The surface this binder covers is a stretch of β-strands, bordered by loops and a helix, on a Knr4/Smi1-like domain-containing protein from Streptomycetaceae. Small and hydrophobic residues make up much of it, alongside several acidic side chains and an arginine-rich C-terminal tail.

The target sequence is: MVHPAVTRLSALIGEPGTPGDSVDWDELARTTGLRLPADYRDFVALYGGGELDEYLGVSTPPVDGSPYGDLLDALDFDPRQEPAAPTGTAPEDLEQGRLLPFAGSANGDVVFWLCDTRDPDGWDVVVFKRQPAYREERWVRFAAGFGDFLAGTLDGTLPNPFGDSGFTRTPHAYRHWRRPL

The starting design is a minibinder of 94 residues: DEDEDEDEDEEEDERLLRRGRILFNKNFFMPGLKSGKKKAKKGFEAIKANGIELSDPKAILKLAREKKSYEILIALVPYLENNKDDEEFKEILQ

Here is the predicted structure of the unmutated complex.
């Protein structure tokens, strides 16, 4: 049975036009210790790596041939320590867990899980905005996991952290990386 | 019909560049920064190996499509999208 958050998301972005990506999640956990949320795992199986609205690229673990198979490349990166980090580091509650990036926007925004609980299904989404507008927050935490974050920002039940630059098309669509360029 | 074909090619190029921009920014602003530079270097090497001039962005995009090579996109997107009329960008293309 598909995770409810992915069913919700599918109603907004349409059914997958191609098979998603095959990932051996048990092997990933054995070799890296990384266990990932159930809604994300279902999304990867159905939709795979690719981009939402030609704007937000979604990472997967390595998948042969995929340019989106870069999830593990980011395990040690911490944008809170970048020299260009904004005035004011991330809020203190964001320092209590690893930030694991799973998506990036066409404007260089980075979307993370805040990995602050043992159960990955409890991880909230955090967005780092590369170039926030005047008076916008650079770090935005959502009380939502992967699927509900994407669905909620598309259907307006959550604030859209990307402003006028993202999620502006209607209808929304997802493009798997295997579709021709 | 030739003008229509040209407009469709331009739209396809723009879509390709948008995917390339997503991939570039992921490799640049995520912990793969050193890995991103390696991917960009491989992209430049592939362009040169195919005898394509860096001043010919349409040929580069055509090569990226034909080879399904995202390293080429990662290598060129900042030059193709960022201020192609900018003096710095023109110097890079030379």
């Amino acid at each position: 049975m598909v995770h409810p958050a992915v069913t919700r998301l599918s109603a907004l972005i349409g059914e997958p036009g191609t098979p998603g990506d095959s990932v051996d999640w048990d092997e990933l956990a054995r070799t890296t210790g990384l266990r990932l949320p159930a809604d994300y795992r279902d999304f990867v199986a159905l939709y795979g790596g690719g981009e939402l609205d030609e704007y937000l690229g979604v990472s997967t673990p390595p998948v042969d041939g995929s340019p989106y198979g870069d999830l593990l490349d980011a395990l040690d990166f911490d944008p809170r320590q970048e020299p260009a980090a904004p005035t004011g580091t991330a809020p203190e509650d964001l320092e209590q867990g690893r930030l694991l990036p799973f998506a990036g926007s066409a404007n260089g925004d980075v979307v993370f899980w805040l990995c602050d609980t043992r159960d990955p299904d409890g991880w909230d989404v955090v967005v780092f905005k590369r170039q926030p507008a005047y008076r916008e927050e650079r770090w935005v935490r959502f009380a939502a996991g992967f699927g509900d974050f994407l669905a909620g920002t598309l259907d307006g039940t959550l604030p859209n952290p990307f402003g006028d630059s993202g999620f502006t098309r209607t209808p929304h669509a997802y493009r798997h990386w295997r579709r021709p360029l | 019909d030739e003008d229509e074909d040209e407009d469709e090619d331009e739209e396809e190029d723009e879509r390709l560049l948008r995917r390339g921009r997503i991939l570039f920014n992921k490799n640049f602003f995520m912990p793969g920064l050193k890995s991103g530079k390696k991917k960009a270097k491989k992209g430049f090497e592939a362009i040169k190996a195919n005898g394509i001039e860096l001043s010919d962005p349409k040929a580069i995009l055509k090569l990226a499509r034909e080879k399904k090579s995202y390293e080429i996109l990662i290598a060129l997107v900042p030059y193709l999208e960022n201020n192609k009329d900018d003096e710095e960008f023109k110097e890079i293309l030379q």

The binder lays its first helix across this surface, from Arg15 to Phe29. The loop that follows brings Met30 and Pro31 to a hydrophobic patch, while Tyr70, on the binder's fourth helix, meets the target's tail. All structures and outcomes here are computed predictions, and none comes from an experiment. Each variant is made from the baseline, meaning the best design so far, and is compared with it. Edits always refer to binder residues.

The first variant combines Arg19Pro with Ile22Met and scores far below the starting design. Both positions lie in the first helix. In the baseline, Arg19 forms a salt bridge with target Glu51 and hydrogen bonds to the backbone of target Trp177 and Arg179, while Ile22 rests against target Glu51, Tyr55 and Ala106. The variant cannot be placed reliably on the target. Proline tends to disrupt helices, which makes it a suspect, but this pair does not separate the two edits.

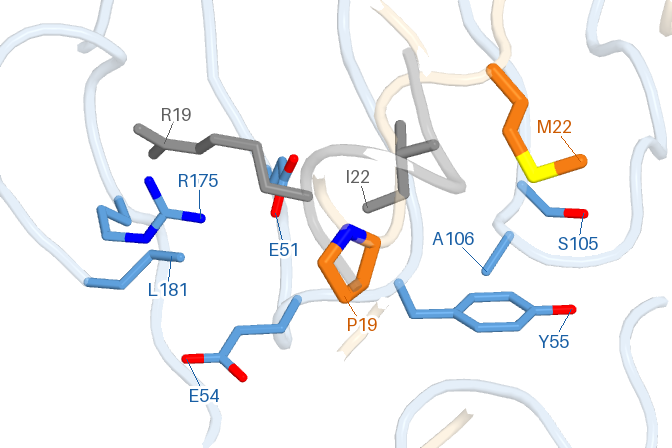
Arg19Pro and Ile22Met near target Glu51, Tyr55 and Arg175, with old side chains in gray, new ones in orange and target residues in blue. The close-ups each come from a single predicted structure, whose polar contacts are dashed; the text counts only contacts that most of the models share.

Arg19Gln together with Arg65Tyr is expected to hurt. Glutamine can form hydrogen bonds, but it has no charge to pair with target Glu51. Arg65, in the binder's third helix, only grazes target Leu181 in the baseline. Position 19 therefore seems to have more to lose, although the variant's placement is too uncertain to show what either new side chain does.

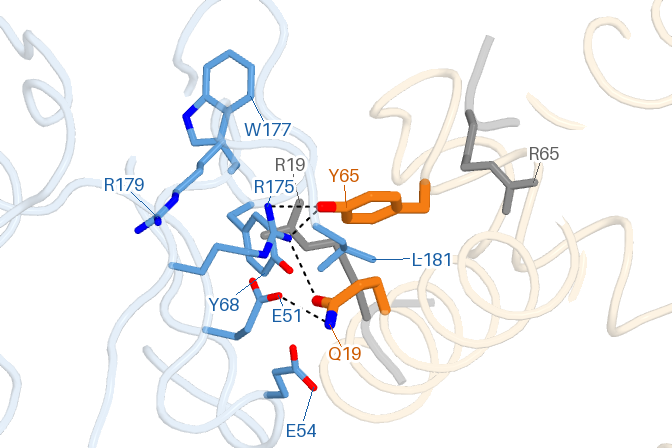
Arg19Gln and Arg65Tyr, shown with target Glu51, Arg175 and Leu181.

Met30Gly, in the loop after the first helix, scores about level with the baseline and is not kept. Methionine lies against target Pro101 and Val110, whereas glycine merely brushes target Phe77. The binder's neighboring Pro31 picks up a contact with target Pro101, which may make up for the missing side chain.

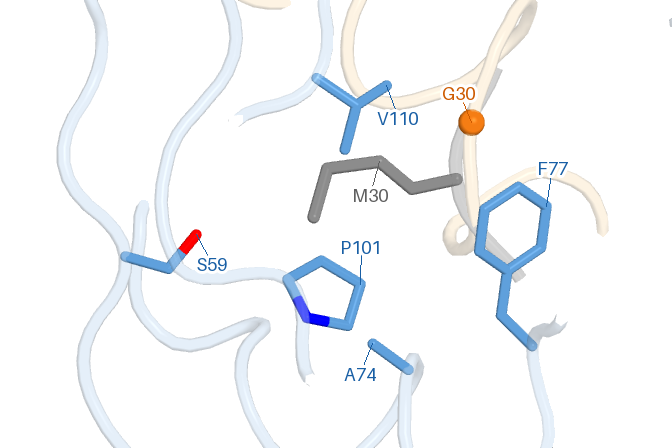
Met30Gly beside target Phe77, Pro101 and Val110.

With Arg19Phe alone, the design scores below the baseline. A rigid aromatic ring can supply neither arginine's salt bridge nor its hydrogen bonds to the target's tail, and it may fit poorly where a flexible chain lay. This remains an inference, since no dependable arrangement of the complex emerges.

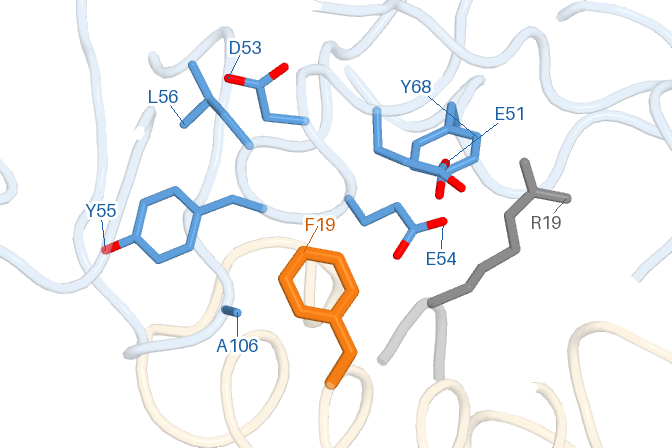
Arg19Phe laid onto the baseline's pose, near target Glu51, Glu54, Tyr55 and Tyr68.

Pairing Ile22Tyr with Met30Gln is expected to hurt a great deal. One edit puts a large ring where a compact isoleucine meets target Glu51, Tyr55 and Ala106. The other swaps the methionine at target Pro101 and Val110 for a polar amide. The prediction leaves the binder's position unresolved, so the new contacts cannot tell us which matters more.

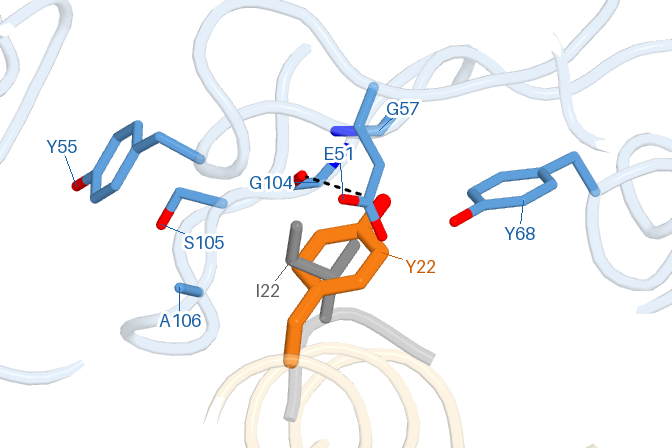
The Ile22Tyr edit of this pair, among target Glu51, Tyr55, Tyr68 and Ala106.

Ile22Tyr by itself also scores far below the baseline, again without a trustworthy placement. The tyrosine is thus enough to cause a large loss, whatever glutamine at position 30 contributes. Binder position 22 faces the target's strands, and a likely explanation is that there is too little room there for the ring.

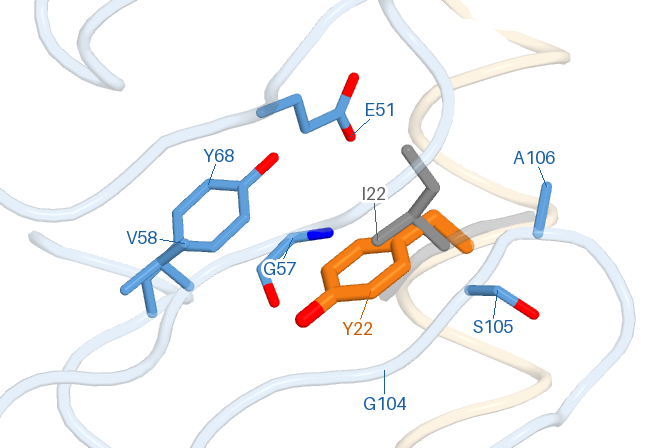
Ile22Tyr alone, with target Gly57, Tyr68, Gly104 and Ala106.

The variant carrying Lys26Met and Leu33Lys scores far above the baseline and takes its place. Lys26, in the first helix, lay against target Gly57 and Tyr68, with a hydrogen bond to target Ser59 and a salt bridge to target Asp70. Met26 fits against the same glycine, tyrosine and serine without carrying a charge. In the binder's loop, Leu33 had no lasting contact, but Lys33 takes over the salt bridge to Asp70 and also hydrogen bonds to its backbone. Binder Pro31 gains contacts with target Thr87, Pro101 and Phe112. The pair plausibly divides the old lysine's work, with a nonpolar chain covering the strand and a charge arriving from the loop, though neither edit can be credited alone.

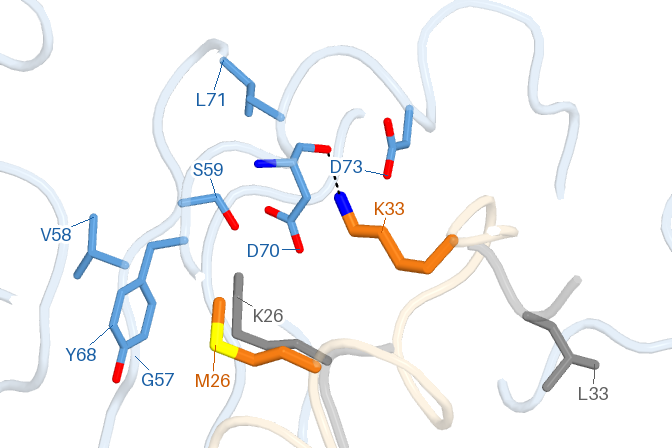
Lys26Met and Leu33Lys with target Gly57, Ser59, Tyr68 and Asp70.

On this background, Arg19Met is expected to help, and it is carried forward. In the baseline, Arg19 still touches target Glu51 and Arg175, but it no longer shows its salt bridge or backbone hydrogen bonds, and its positive charge sits close to that of Arg175. Met19 lies against target Glu51 and Leu181. It probably preserves the packing of a long, flexible chain while removing a local repulsion, although binder Arg15 now approaches target Arg175 instead. Glutamine is more polar, and phenylalanine and proline are more rigid, but those were also tried when Arg19 had more bonds to lose.

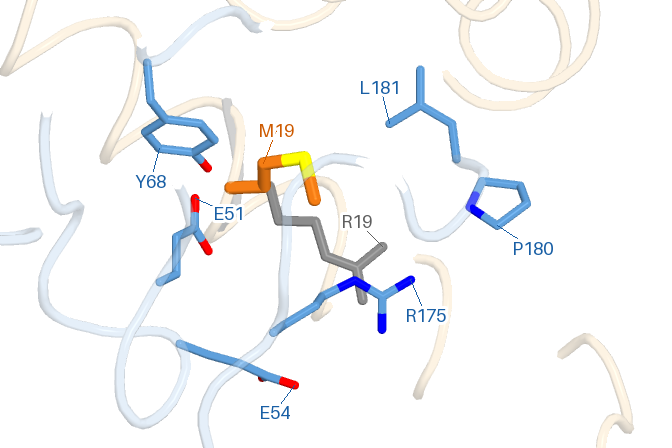
Arg19Met near target Glu51, Arg175 and Leu181.

Met19Arg combined with Phe29Asp scores far below the new baseline. The restored arginine pairs with target Glu51 but again sits near target Arg175. At the end of the first helix, Asp29 replaces phenylalanine's packing against target Arg130 with a salt bridge. The binder shifts, and its Arg18 loses a salt bridge to target Glu54. Each edited residue gains a charge pair, yet the design as a whole fares much worse.

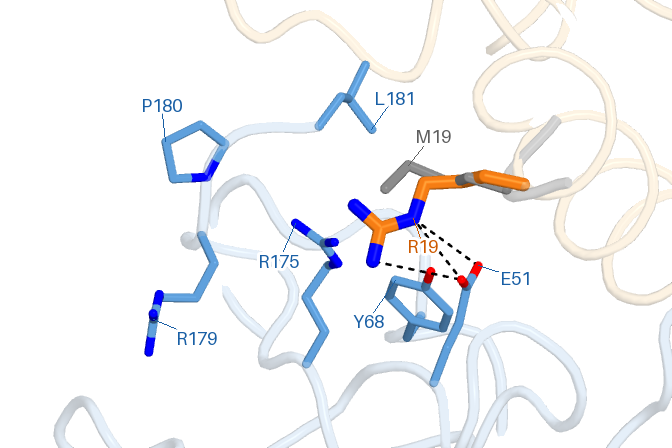
The Met19Arg edit of this pair, with target Glu51, Arg175 and Leu181.

Together, Met26Leu and Pro31Ile are expected to hurt badly. Leu26 keeps target Gly57 and Tyr68 but trades Ser59 for Ala103 and Gly104. Pro31 nestled among target Phe77, Thr87, Val110 and Phe112, whereas Ile31 lies against Asp73 and Ala74 on the target's helix. Binder Lys33 also loses its packing and backbone hydrogen bond with target Asp70. Proline's constrained backbone may hold the loop in a useful shape, though the leucine could share the blame.

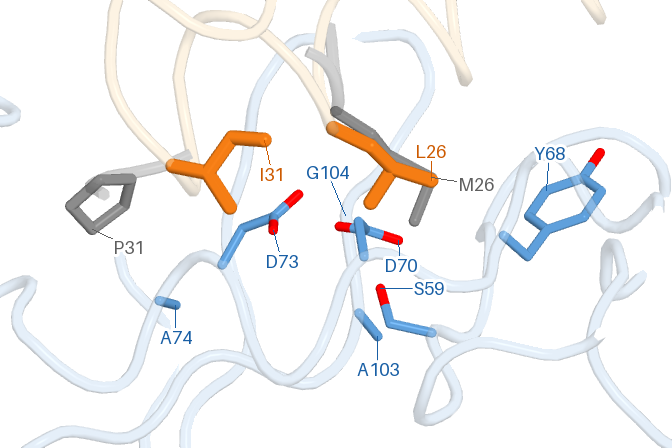
Met26Leu and Pro31Ile with target Tyr68, Asp73, Ala74 and Ala103.

A variant with Arg15His and Pro31Tyr scores far below the baseline. In the first helix, His15 hydrogen bonds to target Glu54 and gives up arginine's contact with target Arg175. Tyr31 leaves the proline's hydrophobic patch, hydrogen bonds to target Ser59 and leans on target Asp70, Asp73 and Ala74. Binder Lys33 loses its hold on Asp70 entirely, although binder Lys39 gains a salt bridge there. Both proline replacements thus coincide with a disturbed Lys33, which suggests a role in organizing the loop, but neither is tested alone.

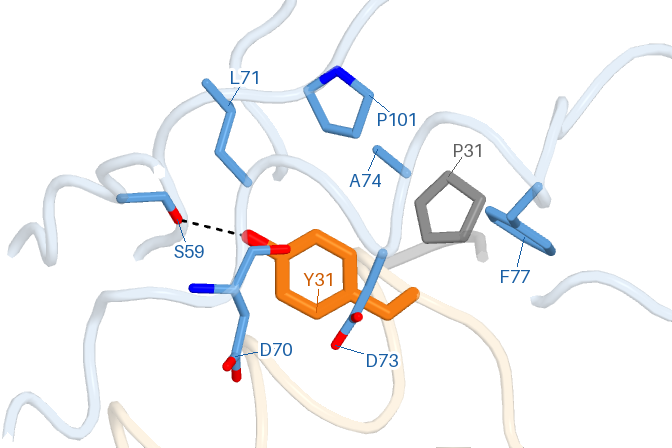
The Pro31Tyr edit of this pair, near target Ser59, Asp70, Asp73 and Phe77.

Asn25Asp, in the first helix, is expected to hurt. Asn25 hydrogen bonds to the backbone of target Ser105 and Ala106, while Asp25 bonds to the backbone of target Gly108 instead. The side chains have nearly the same shape, but aspartate lacks the amide NH2 that can donate to backbone carbonyls. Losing that donor, perhaps along with the cost of placing a charge in the interface, is the likely cause.

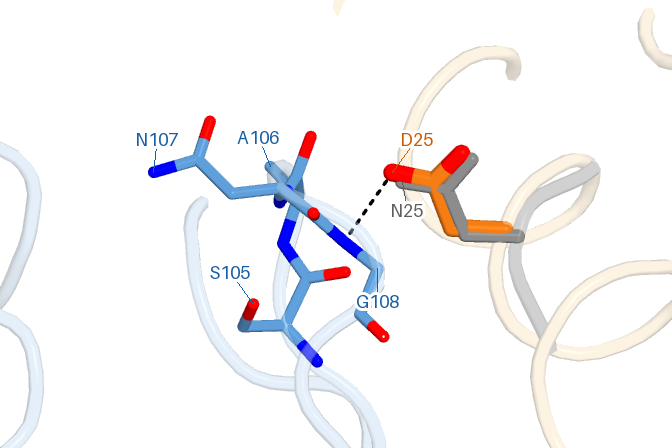
Asn25Asp beside target Ser105, Ala106, Asn107 and Gly108.

Met30Arg makes no clear difference, so the baseline keeps its methionine. Arginine still touches target Pro101 and exchanges contacts with target Ala103 and Val110 for a hydrogen bond to Ser59 and a salt bridge to Asp70. Binder Lys33 loosens its contact with target Asp70 and gains a salt bridge to target Asp73. The gains and losses appear to cancel.

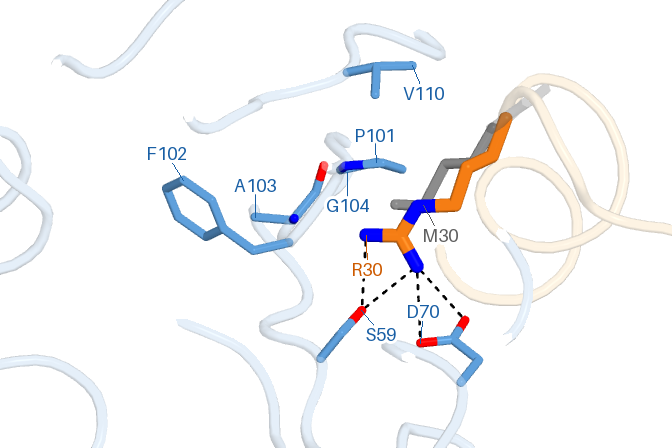
Met30Arg with target Ser59, Asp70, Pro101 and Val110.

At the same position, Met30Tyr scores far below the baseline. Tyrosine retains the contacts with target Pro101, Ala103 and Val110 and adds hydrogen bonds to target Ser59 and the backbone of Ala103. Binder Lys33 loses its hydrogen bond to the backbone of target Asp70. These contacts do not explain so large a drop. Since glycine and flexible arginine are each tolerated, the ring's rigid bulk may be the problem.

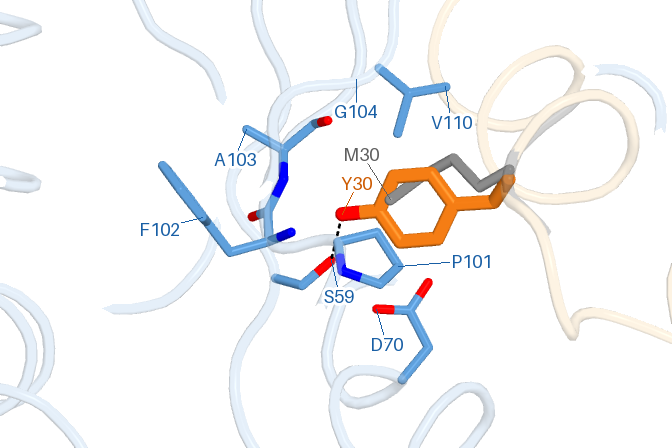
Met30Tyr among target Ser59, Pro101, Ala103 and Val110.

As a single edit, Ile22Met is expected to hurt. The longer chain gives up target Glu54 and reaches target Leu56, Gly57 and Tyr68. Its neighbors adjust, gaining some contacts and losing others: binder Leu23 parts from target Pro67, and binder Met26 from target Ser59. Taken with the tyrosine result, this suggests that compact, branched isoleucine seats the helix better than a side chain that reaches farther.

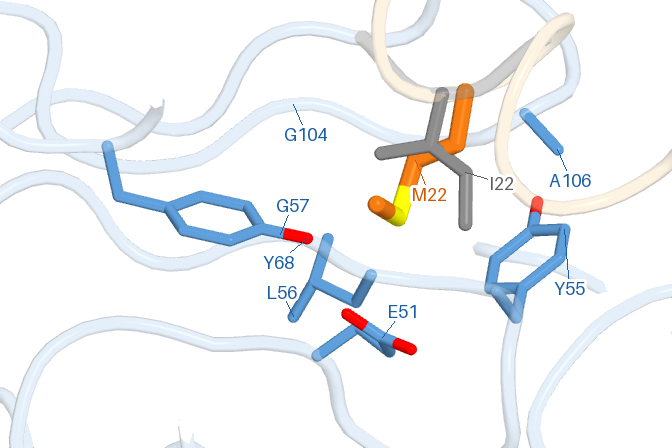
Ile22Met with target Tyr55, Leu56, Gly57 and Tyr68.

When Asn25Gln and Met30Ile are combined, the variant scores below the baseline. Gln25 keeps the backbone hydrogen bond to target Ala106 but loses the one to Ser105. Ile30 touches target Pro101 and Val110 but not Ala103, and binder Lys33 loses its bond to the backbone of target Asp70. Both edits preserve the general chemistry while changing the reach, and either could account for the loss.

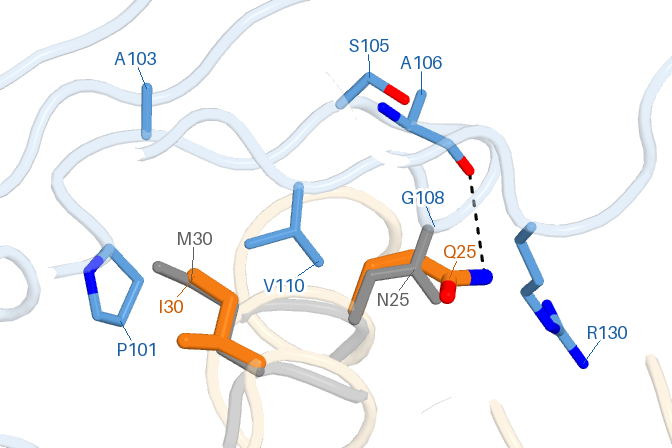
Asn25Gln and Met30Ile with target Pro101, Ala103, Ser105 and Ala106.

Ala40Val, in the binder's second helix, scores above the baseline and is kept. Neither alanine nor valine makes a consistent contact with the target, and the one gain at the interface is that binder Lys33 now rests against target Asp73. The larger side chain might steady the binder's own packing near the loop, but the contacts do not establish a cause.

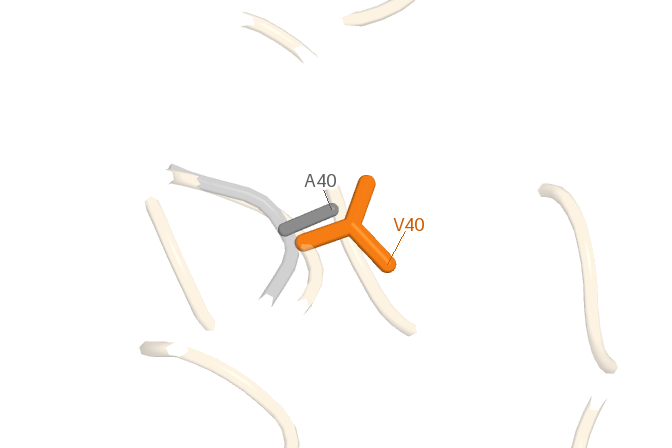
Ala40Val, with no target residue close enough to be drawn.

The best design overall carries Arg19Met, Lys26Met, Leu33Lys and Ala40Val. It scores far above the starting design, and its interface is predicted with confidence.

Its sequence is: DEDEDEDEDEEEDERLLRMGRILFNMNFFMPGKKSGKKKVKKGFEAIKANGIELSDPKAILKLAREKKSYEILIALVPYLENNKDDEEFKEILQ

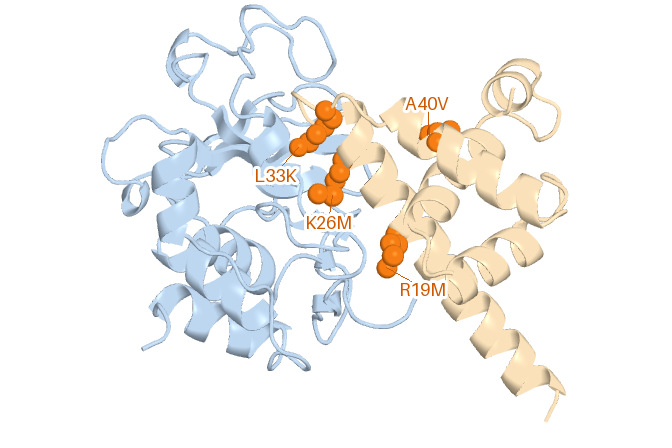
The whole final complex, with the target in pale blue, the binder in pale orange and the side chains that differ from the start as orange spheres.

Against this target, the predictions favor a helix that presents nonpolar side chains of moderate size to the strands. That means a flexible methionine at binder position 19, beside target Glu51 and Leu181, a compact isoleucine at 22, against target Tyr55 and Ala106, and a methionine at 26, over target Gly57, Ser59 and Tyr68. The support for Met26 comes jointly with Lys33, which supplies a positive charge to target Asp70 from the loop. At binder position 25, they favor asparagine, a short amide that bonds to the backbone of target Ser105 and Ala106.

Around these positions, the best design keeps binder Arg18 paired with target Glu54, binder Phe29 against target Arg130, and binder Pro31 against target Phe77, Pro101 and Phe112. Binder Leu16, Tyr70 and Leu73 gather around Leu181 in the target's tail. Binder position 30 is more permissive, and valine is preferred to alanine at 40 despite making no direct contact.

The predictions argue against aromatic rings at binder positions 19, 22 and 30, a longer chain at 22 and an acid at 25. On the weaker evidence of paired edits, they also discourage proline at 19, aspartate at 29 and replacing Pro31. Added hydrogen bonds and salt bridges are not enough by themselves: the favored designs keep the helix seated, with binder Pro31 on its hydrophobic patch and binder Lys33 on target Asp70.